# Antibody recognition of a cytochrome b/b6 iron-sulfur subunit

An arginine in a loop marked this site, offering an antibody a positive charge, a long side chain to pack against and a backbone open to hydrogen bonds. It belonged to the target, the iron-sulfur cluster-binding subunit of a bacterial cytochrome b/b6 complex. All structures and outcomes described here were computed rather than measured.

Target sequence: MQASTRRTFLGYCLGAIALAGGAAATYPVFRYLAPQGESNSGSKVTFPETEIPPDGAKFFDFHGTTGVVVKTRAGGLMALSAVCTHLGCIVQWEKEKQDFLCPCHGGRFSADGSVLSGPPPKPLARLPLAVENGIVTIG

Starting antibody Fv: VH: EVQLQQSGPELVKPGASVKMSCKASGYTFTDDEMHWNKQSHGKSLEWIGYIYPFFGITGYNHKFKGKATLTVDKSSSTAYMDVRTLTSEDSAVYYCGRYYFTGIDYWGQGTTLTVSS VL: DVLMTQTPLSLPVSLGDQASISCRSSQTLQLSDDMNLLEWYLQKPGQSPKLLIYKASNRFSGVPDRFSGSGSGTDFTLKISRVEAEDLGVYYCFQDLQLPLTFGGGTKLEIK

Modelled complex:
């Protein structure tokens, strides 16, 4: 009785560990491979306006790319794609010049995304931005 | 040369839907926003919304949410606007326009929608 | 919503006159220093609108130099130094800073 019960008990324990391990291994893979398209195509990015630094920028993930929202020194808000139109580097906000710098080849964009200088062939794309009750919504 | 060719006039009954088109040529369709505007007879322009064709990202005037739906077909360089649950107040000329650089620099010729019982 | 108020609603002129059209916004249109996101469009009878002025003061390509835009913040002006027959129609201001994007009510430029 004892040896048979012990062997059966160890079998249940090993089976439980294997199931838990299998579930732990498959959950991240399933979660990672789960489609984001429906959620992204119908989803908006939201955050409190207070997360945007005064005279500064906040970067965020947007539909599998990088977006930026800037609050200029003058208090203006603008949401843009942060992807430089030259070769796809991520732009940086420069407080002193009130413009964006692409660090890869020195391209510059104004606060509205217009090309100021350098190799970029096109403006940064504008993203839909709304502010309601202190909440920023993009998308 | 940039051209936006809109679909022809529509005469429809109240309660129906209509889908109008705007075919773009002369630029890379996926690169620029397409904006839609409404103009009721003898009235000012009213902005409906825009679509960015690369991702299908849209921004709508709250007045038109649920009324208008903007889509694209990238393979044919065509933007669409679907207007549903039509009433006489939807009777207007509808314009598509390419937004580039800071303005709507090219406009379609307009699609006239008449909603009549 | 940003309310755009144009004055006058109708502007009768004689050919060769100077014309001045005002646009006032309910909120500032300034995005950054010396950048105001305001445009002017002309719609001639039976035609689609045409872009005239962008960022308050820049003439669009092919627009005659008799058209000039000025102003900042909430107050903007379009001037036509010598009105020609081809300038007749309805002028609209338009802000593209804040969604929803909004037009003014229009100013009809017409012969006295």

Antibody residues are labelled heavy or light and numbered sequentially along each chain; unlabelled residues, such as that arginine, R126, belong to the target. Each mutant was built on and compared with the incumbent, the best design so far.

## The R126 loop and its surroundings

When heavy Y52R + heavy Y100H went into the binder, predicted affinity fell steeply. Heavy Y52 in CDR-H2 had rested on A125, and heavy Y100 in CDR-H3 on P123. These small nonpolar partners may have suited tyrosine rings better, but the mutant could not be placed reliably on the target.

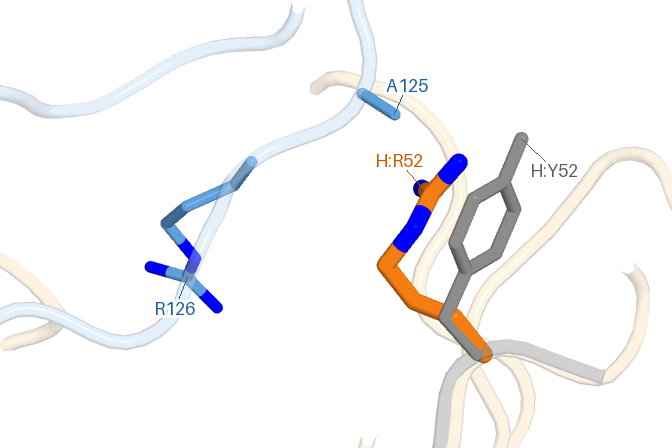
Heavy Y52R is laid onto the earlier pose near A125 and R126, with the old side chain gray, the new one orange and target residues blue. Here and below, any dashes link polar atoms that lie close in one sampled model; the discussion ignores those that don't recur across predictions.

For this binder, heavy Y99R + light L37N + light L99F helped predicted binding, and the mutant became the incumbent. In CDR-L3, light F99 kept the leucine's contacts with P128 and L129, reached R126 and formed a backbone-to-backbone hydrogen bond with L129. Light D96 gained a salt bridge to R126, while light N37 only grazed M78. Heavy R99 lay against R126 as the tyrosine had, despite the like charges. No single mutation could be credited.

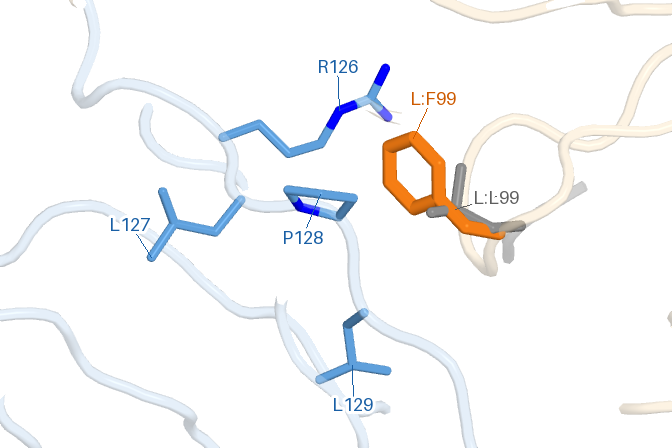
Light L99F is shown with R126, L127, P128 and L129.

The binder bearing heavy E33K + light K55S was predicted to underperform the incumbent badly. Two salt bridges were removed, from heavy E33 to R126 and from light K55 to D112. No dependable pose emerged, so repulsion between the new lysine and R126 remained an inference.

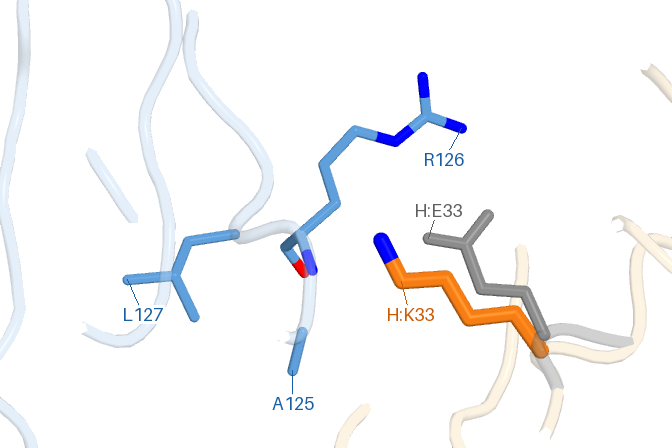
Heavy E33K is laid onto the earlier pose beside A125, R126 and L127.

With heavy Y52M + light D96T + light F99W, modelled affinity dropped sharply. The methionine still met A125, and the tryptophan kept P128 and L129 while exchanging R126 for L127. The threonine preserved a backbone hydrogen bond to R126 but could not form the aspartate's salt bridge. R126 also lost its bridge to heavy E33 and its packing with heavy R99, suggesting a broadly loosened hold.

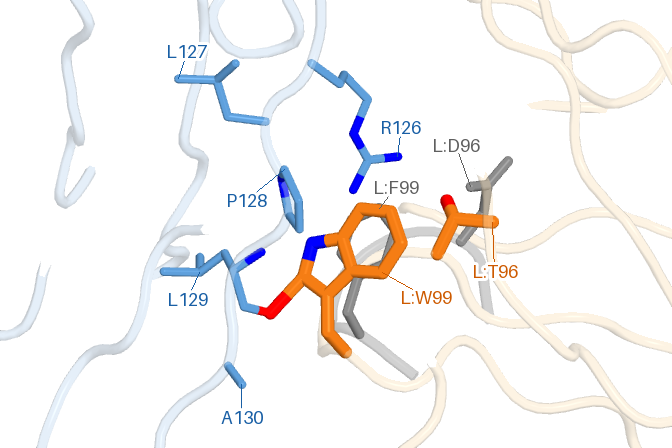
Light F99W and light D96T appear with the stretch from R126 to A130.

Putting heavy Y50D + light L101W into the binder greatly lowered predicted affinity. Heavy Y50 had hydrogen-bonded to the R126 backbone and covered P128, a double role probably beyond a short aspartate. Light L101 had only brushed R126. The new pose was too uncertain to show what either replacement did.

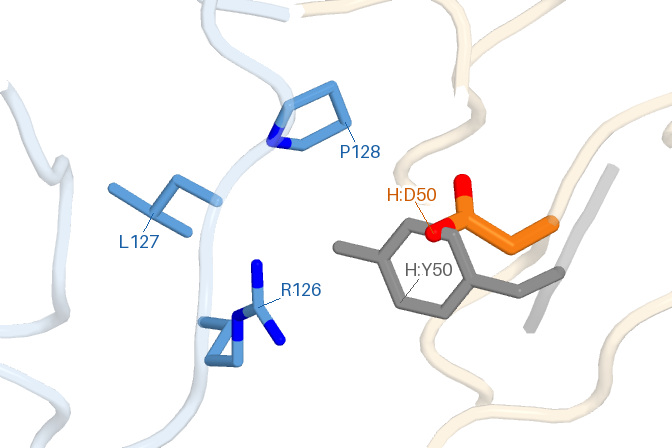
Heavy Y50D is shown near R126, L127 and P128.

## The heavy-chain face around P128

Heavy T58A + light N37L aided computed binding, and both mutations were carried forward. Heavy A58 skimmed G139 as well as P128, which the threonine had already grazed, and the restored light L37 made faint contact with M78 and D112. These marginal contacts explained little. The benefit may have arisen elsewhere: heavy F55 gained packing on T65, heavy I57 on H63 and heavy Y100 on P123, although light F99 lost its backbone bond to L129.

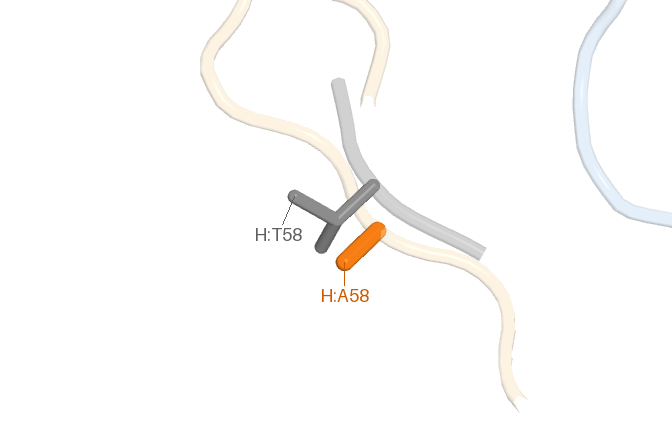
Heavy T58A is shown with no target residue near enough to draw.

The mutant carrying heavy E33W + heavy G59A fell far short of the incumbent in the prediction. In CDR-H1, tryptophan replaced the R126 salt bridge with a hydrogen bond to that residue's backbone, and both new side chains pressed on P128. The added bulk apparently displaced neighbours: heavy Y50 lost its bond to R126, heavy I57 left P128, and heavy R99 stopped packing against R126.

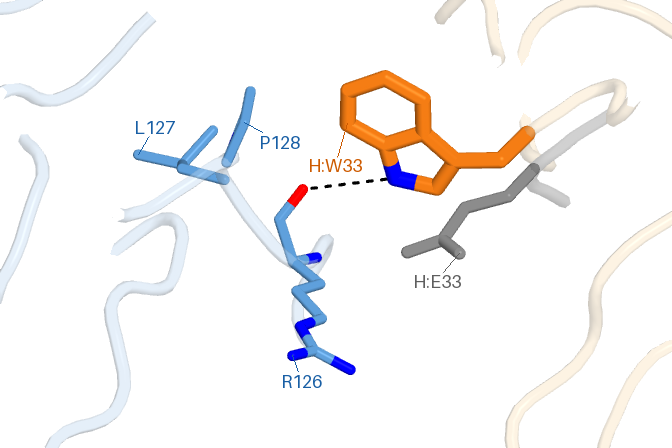
Heavy E33W appears beside R126, L127 and P128.

With heavy H35W + heavy Y50W, expected affinity declined. Heavy W50 covered L127 and P128 but lacked the tyrosine's hydrogen bond, and heavy W35 found no lasting partner where histidine had grazed R126. Light L97 gained a backbone bond to R126, but the heavy E33 salt bridge disappeared, as did packing of heavy I57 on P128 and heavy R99 on R126. Larger rings again seemed to unsettle their surroundings.

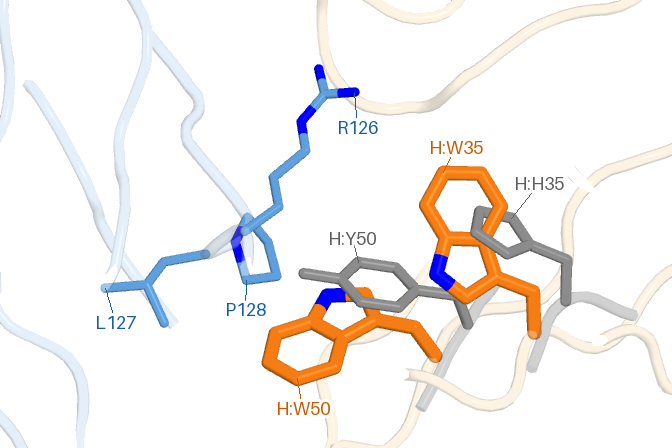
Heavy Y50W and heavy H35W are shown with R126, L127 and P128.

## The flanking patches at F62 and M78

When heavy Y52I + heavy I57D + light M35I were introduced, predicted affinity fell. Heavy D57 hydrogen-bonded to H63 but gave up the isoleucine's contacts with F62 and P128, plausibly a poor trade on a largely nonpolar patch. Heavy position 52 moved from A125 to L127 and P128, and light I35 only skimmed D112, where methionine had packed. Heavy F55 gained F62, while heavy Y50 lost its bond to R126.

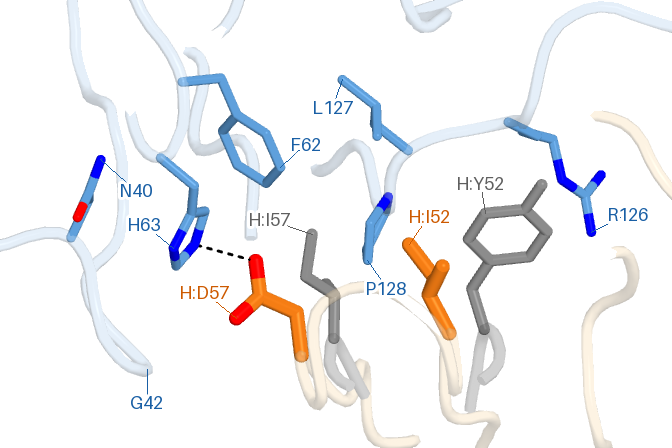
Heavy I57D and heavy Y52I appear among F62, H63, L127 and P128.

For this binder, heavy I57R + heavy R99N + light F99D severely hindered modelled binding. Heavy R57 kept F62 and H63 and reached G42 and S43, bonding to the latter's backbone, but left P128. Heavy N99 lost R126, and light D99 lay on L129 and A130, away from R126 and P128. New peripheral contacts apparently did not repay the central losses.

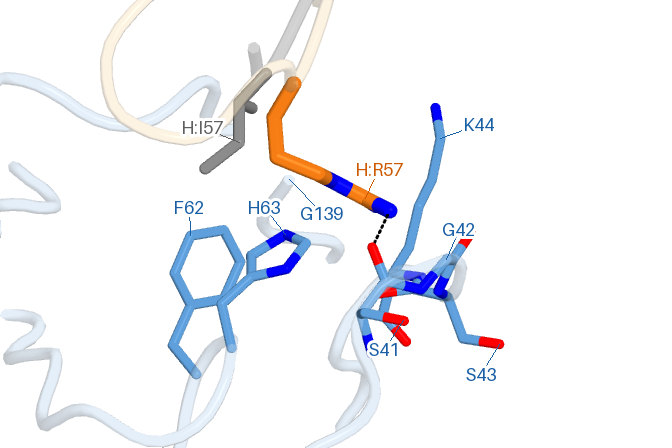
Heavy I57R is shown with G42, S43, F62 and H63.

The binder bearing light L31F + light F99W was computed to be far weaker than the incumbent. In CDR-L1, phenylalanine retained the leucine's backbone bond to T72 and its contacts with G76, M78, A111 and D112, adding packing on T72 and L77. However, light W99 lost R126, the heavy E33 salt bridge and heavy Y50 hydrogen bond broke, and heavy I57 left P128. Both mutants containing light W99 had thus loosened R126, though neither isolated that mutation.

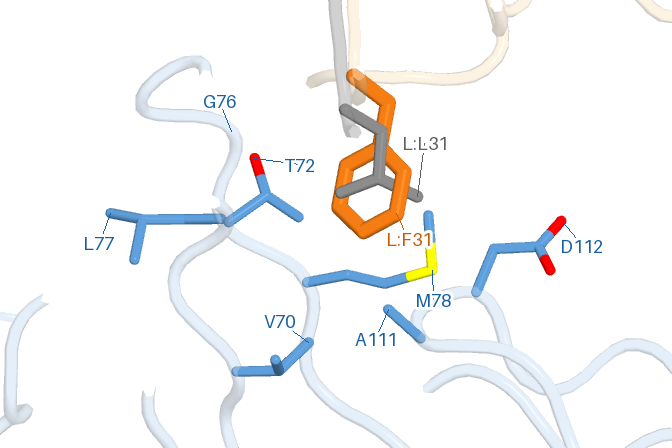
Light L31F appears amid T72, G76, L77, M78, A111 and D112.

## The stretch from R126 to A130 and its neighbours

With heavy E33Q + light F99L, predicted affinity rose, giving a new incumbent in a shifted pose. Glutamine exchanged the salt bridge for a hydrogen bond to the R126 backbone and packing on P128, much as tryptophan had, but with less bulk. The restored light L99 left R126, lay along P128, L129 and A130, and regained the backbone bond to L129. Heavy Y50 switched its hydrogen bond to the G139 backbone, and heavy F55 spread onto F62 and L127, while packing on K122 and A125 was lost. The heavy E33 salt bridge was therefore dispensable in this setting.

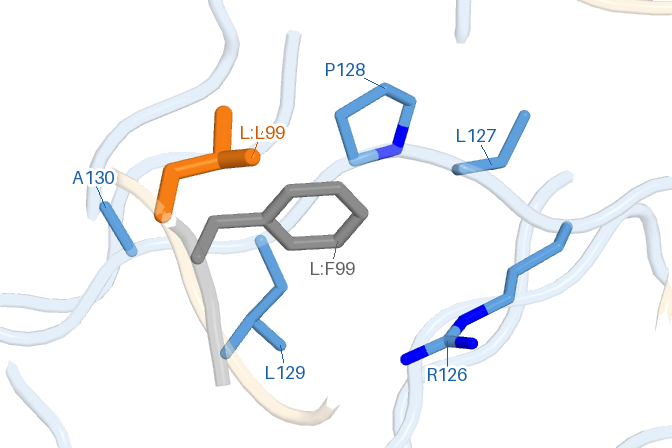
Light F99L is shown along R126, L127, P128, L129 and A130.

Introducing light S32D + light L99F cut expected affinity sharply. Light D32 kept T72 and added A111, perhaps bringing its charge uncomfortably near D112. Light F99 held the backbone bond to L129 but no longer packed against it. Heavy Q33 lost P128 and heavy Y50 its bond to G139, although heavy Y52 regained A125 and heavy F101 regained S114. Phenylalanine at light 99 had now accompanied both a gain and a loss.

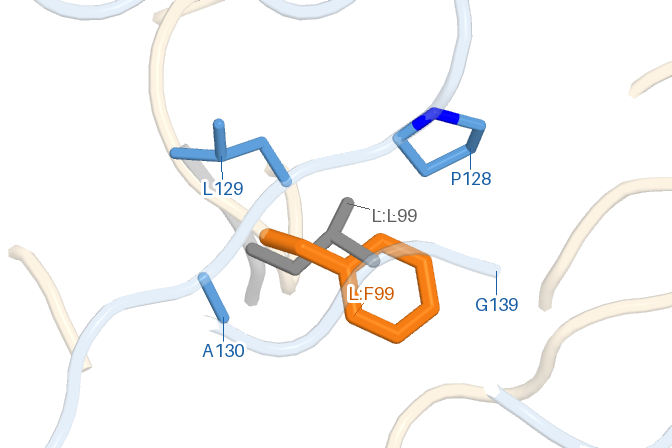
Light L99F appears beside P128, L129, A130 and G139.

Heavy Y50E + heavy F55Y + heavy R99F strongly impaired predicted binding. The glutamate scarcely reached P128 and lost G139, while heavy Y55 kept H63 and T65 but surrendered the hydrophobic F62 and L127. Heavy F99 still lay against R126, now without a like charge. Any relief was seemingly outweighed, as heavy Q33 also left P128 and light L99 lost its backbone bond.

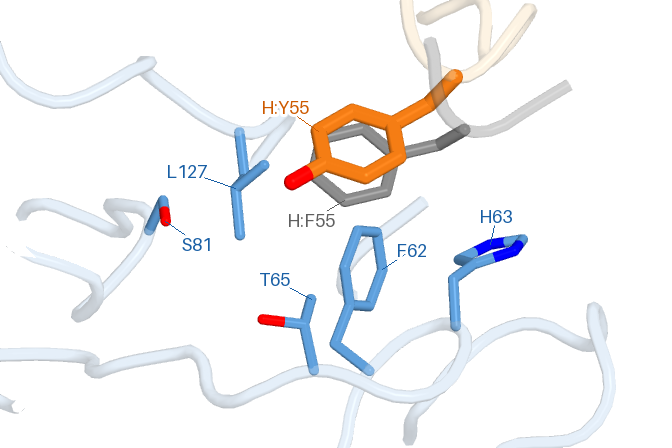
Heavy F55Y is shown with F62, H63, T65 and L127.

## The rim at P123, A74 and A125

The mutant with heavy Y100H + light D33T trailed the incumbent widely in computed affinity. Histidine made no stable contact where tyrosine had covered P123. Light D33 had merely brushed R73 and A74, and threonine brushed only A74. Aromatic rings pack well against proline, so the lost tyrosine was the likelier cause, consistent with the earlier heavy Y100H mutant.

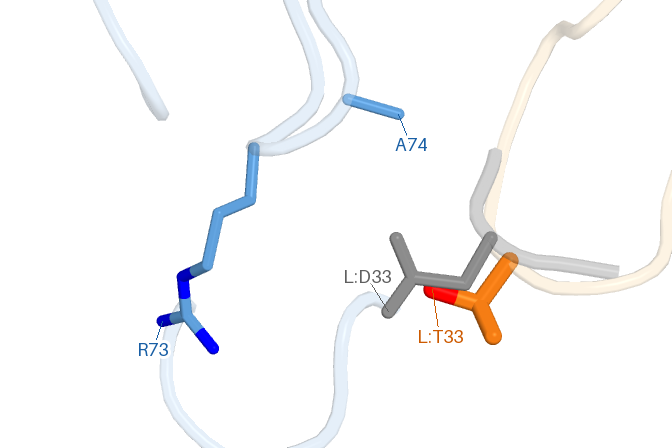
Light D33T appears near R73 and A74.

With heavy Y52E + light L37V, modelled affinity fell a long way. Heavy Y52 had rested on P128, and light L37 had grazed M78 and R126; neither replacement held a contact. The pose moved, gaining packing at K122 and S114 but parting heavy Q33 from P128 and heavy F55 from L127, and breaking the bond between heavy Y50 and G139. A carboxylate was probably ill suited to this nonpolar surface.

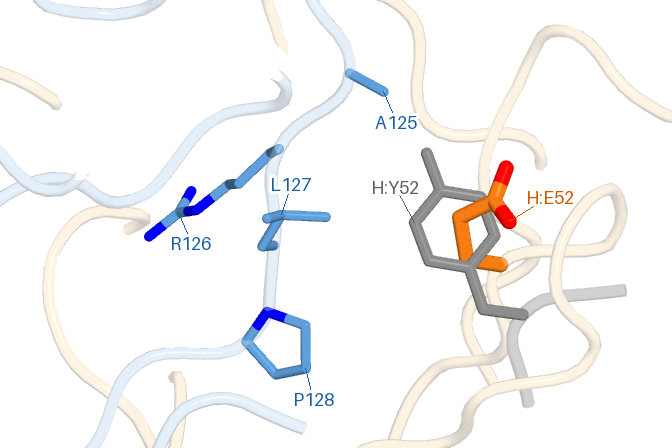
Heavy Y52E is shown with A125, R126, L127 and P128.

## The interface as a whole

The best design carried heavy E33Q + heavy T58A + heavy Y99R, its light chain having returned to the starting sequence. It was predicted to bind far better than the start, through a confidently modelled interface.

Final sequence: VH: EVQLQQSGPELVKPGASVKMSCKASGYTFTDDQMHWNKQSHGKSLEWIGYIYPFFGIAGYNHKFKGKATLTVDKSSSTAYMDVRTLTSEDSAVYYCGRRYFTGIDYWGQGTTLTVSS VL: DVLMTQTPLSLPVSLGDQASISCRSSQTLQLSDDMNLLEWYLQKPGQSPKLLIYKASNRFSGVPDRFSGSGSGTDFTLKISRVEAEDLGVYYCFQDLQLPLTFGGGTKLEIK

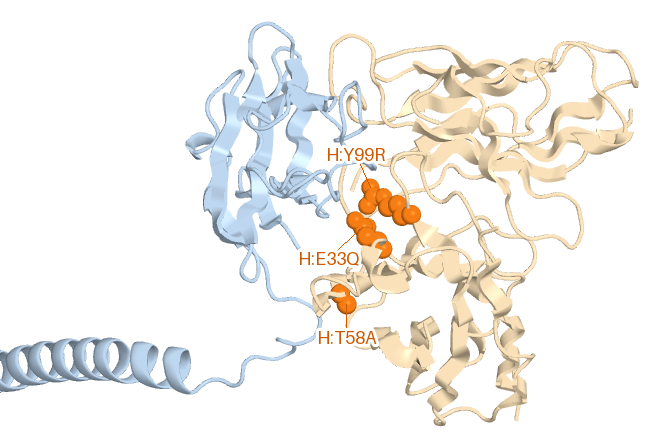
The final complex is shown with the target pale blue, the binder pale orange and side chains that differ from the start as orange spheres.

Because mutations always came in groups, preferences at single positions remained inferences. Around R126, the predictions favored an acid at light 96 for the charge, glutamine at heavy 33 for the backbone, and backbone hydrogen bonds involving light 96 and 97; arginine at heavy 99 was at least tolerated. Around P128, they favored tyrosines at heavy 50 and 52 and leucine at light 99. Hydrophobic heavy F55 and heavy I57 suited F62 and H63, and aromatic heavy Y100 and heavy F101 suited P123. Light L31 covered the M78 patch, while light K55 and heavy D31 supplied opposite charges for D112 and K122.

The predictions disfavored tryptophans crowded around R126 and P128, charged replacements for the side chains at heavy 50, 52 and 57, and new peripheral contacts bought at the expense of the stretch from R126 to L129.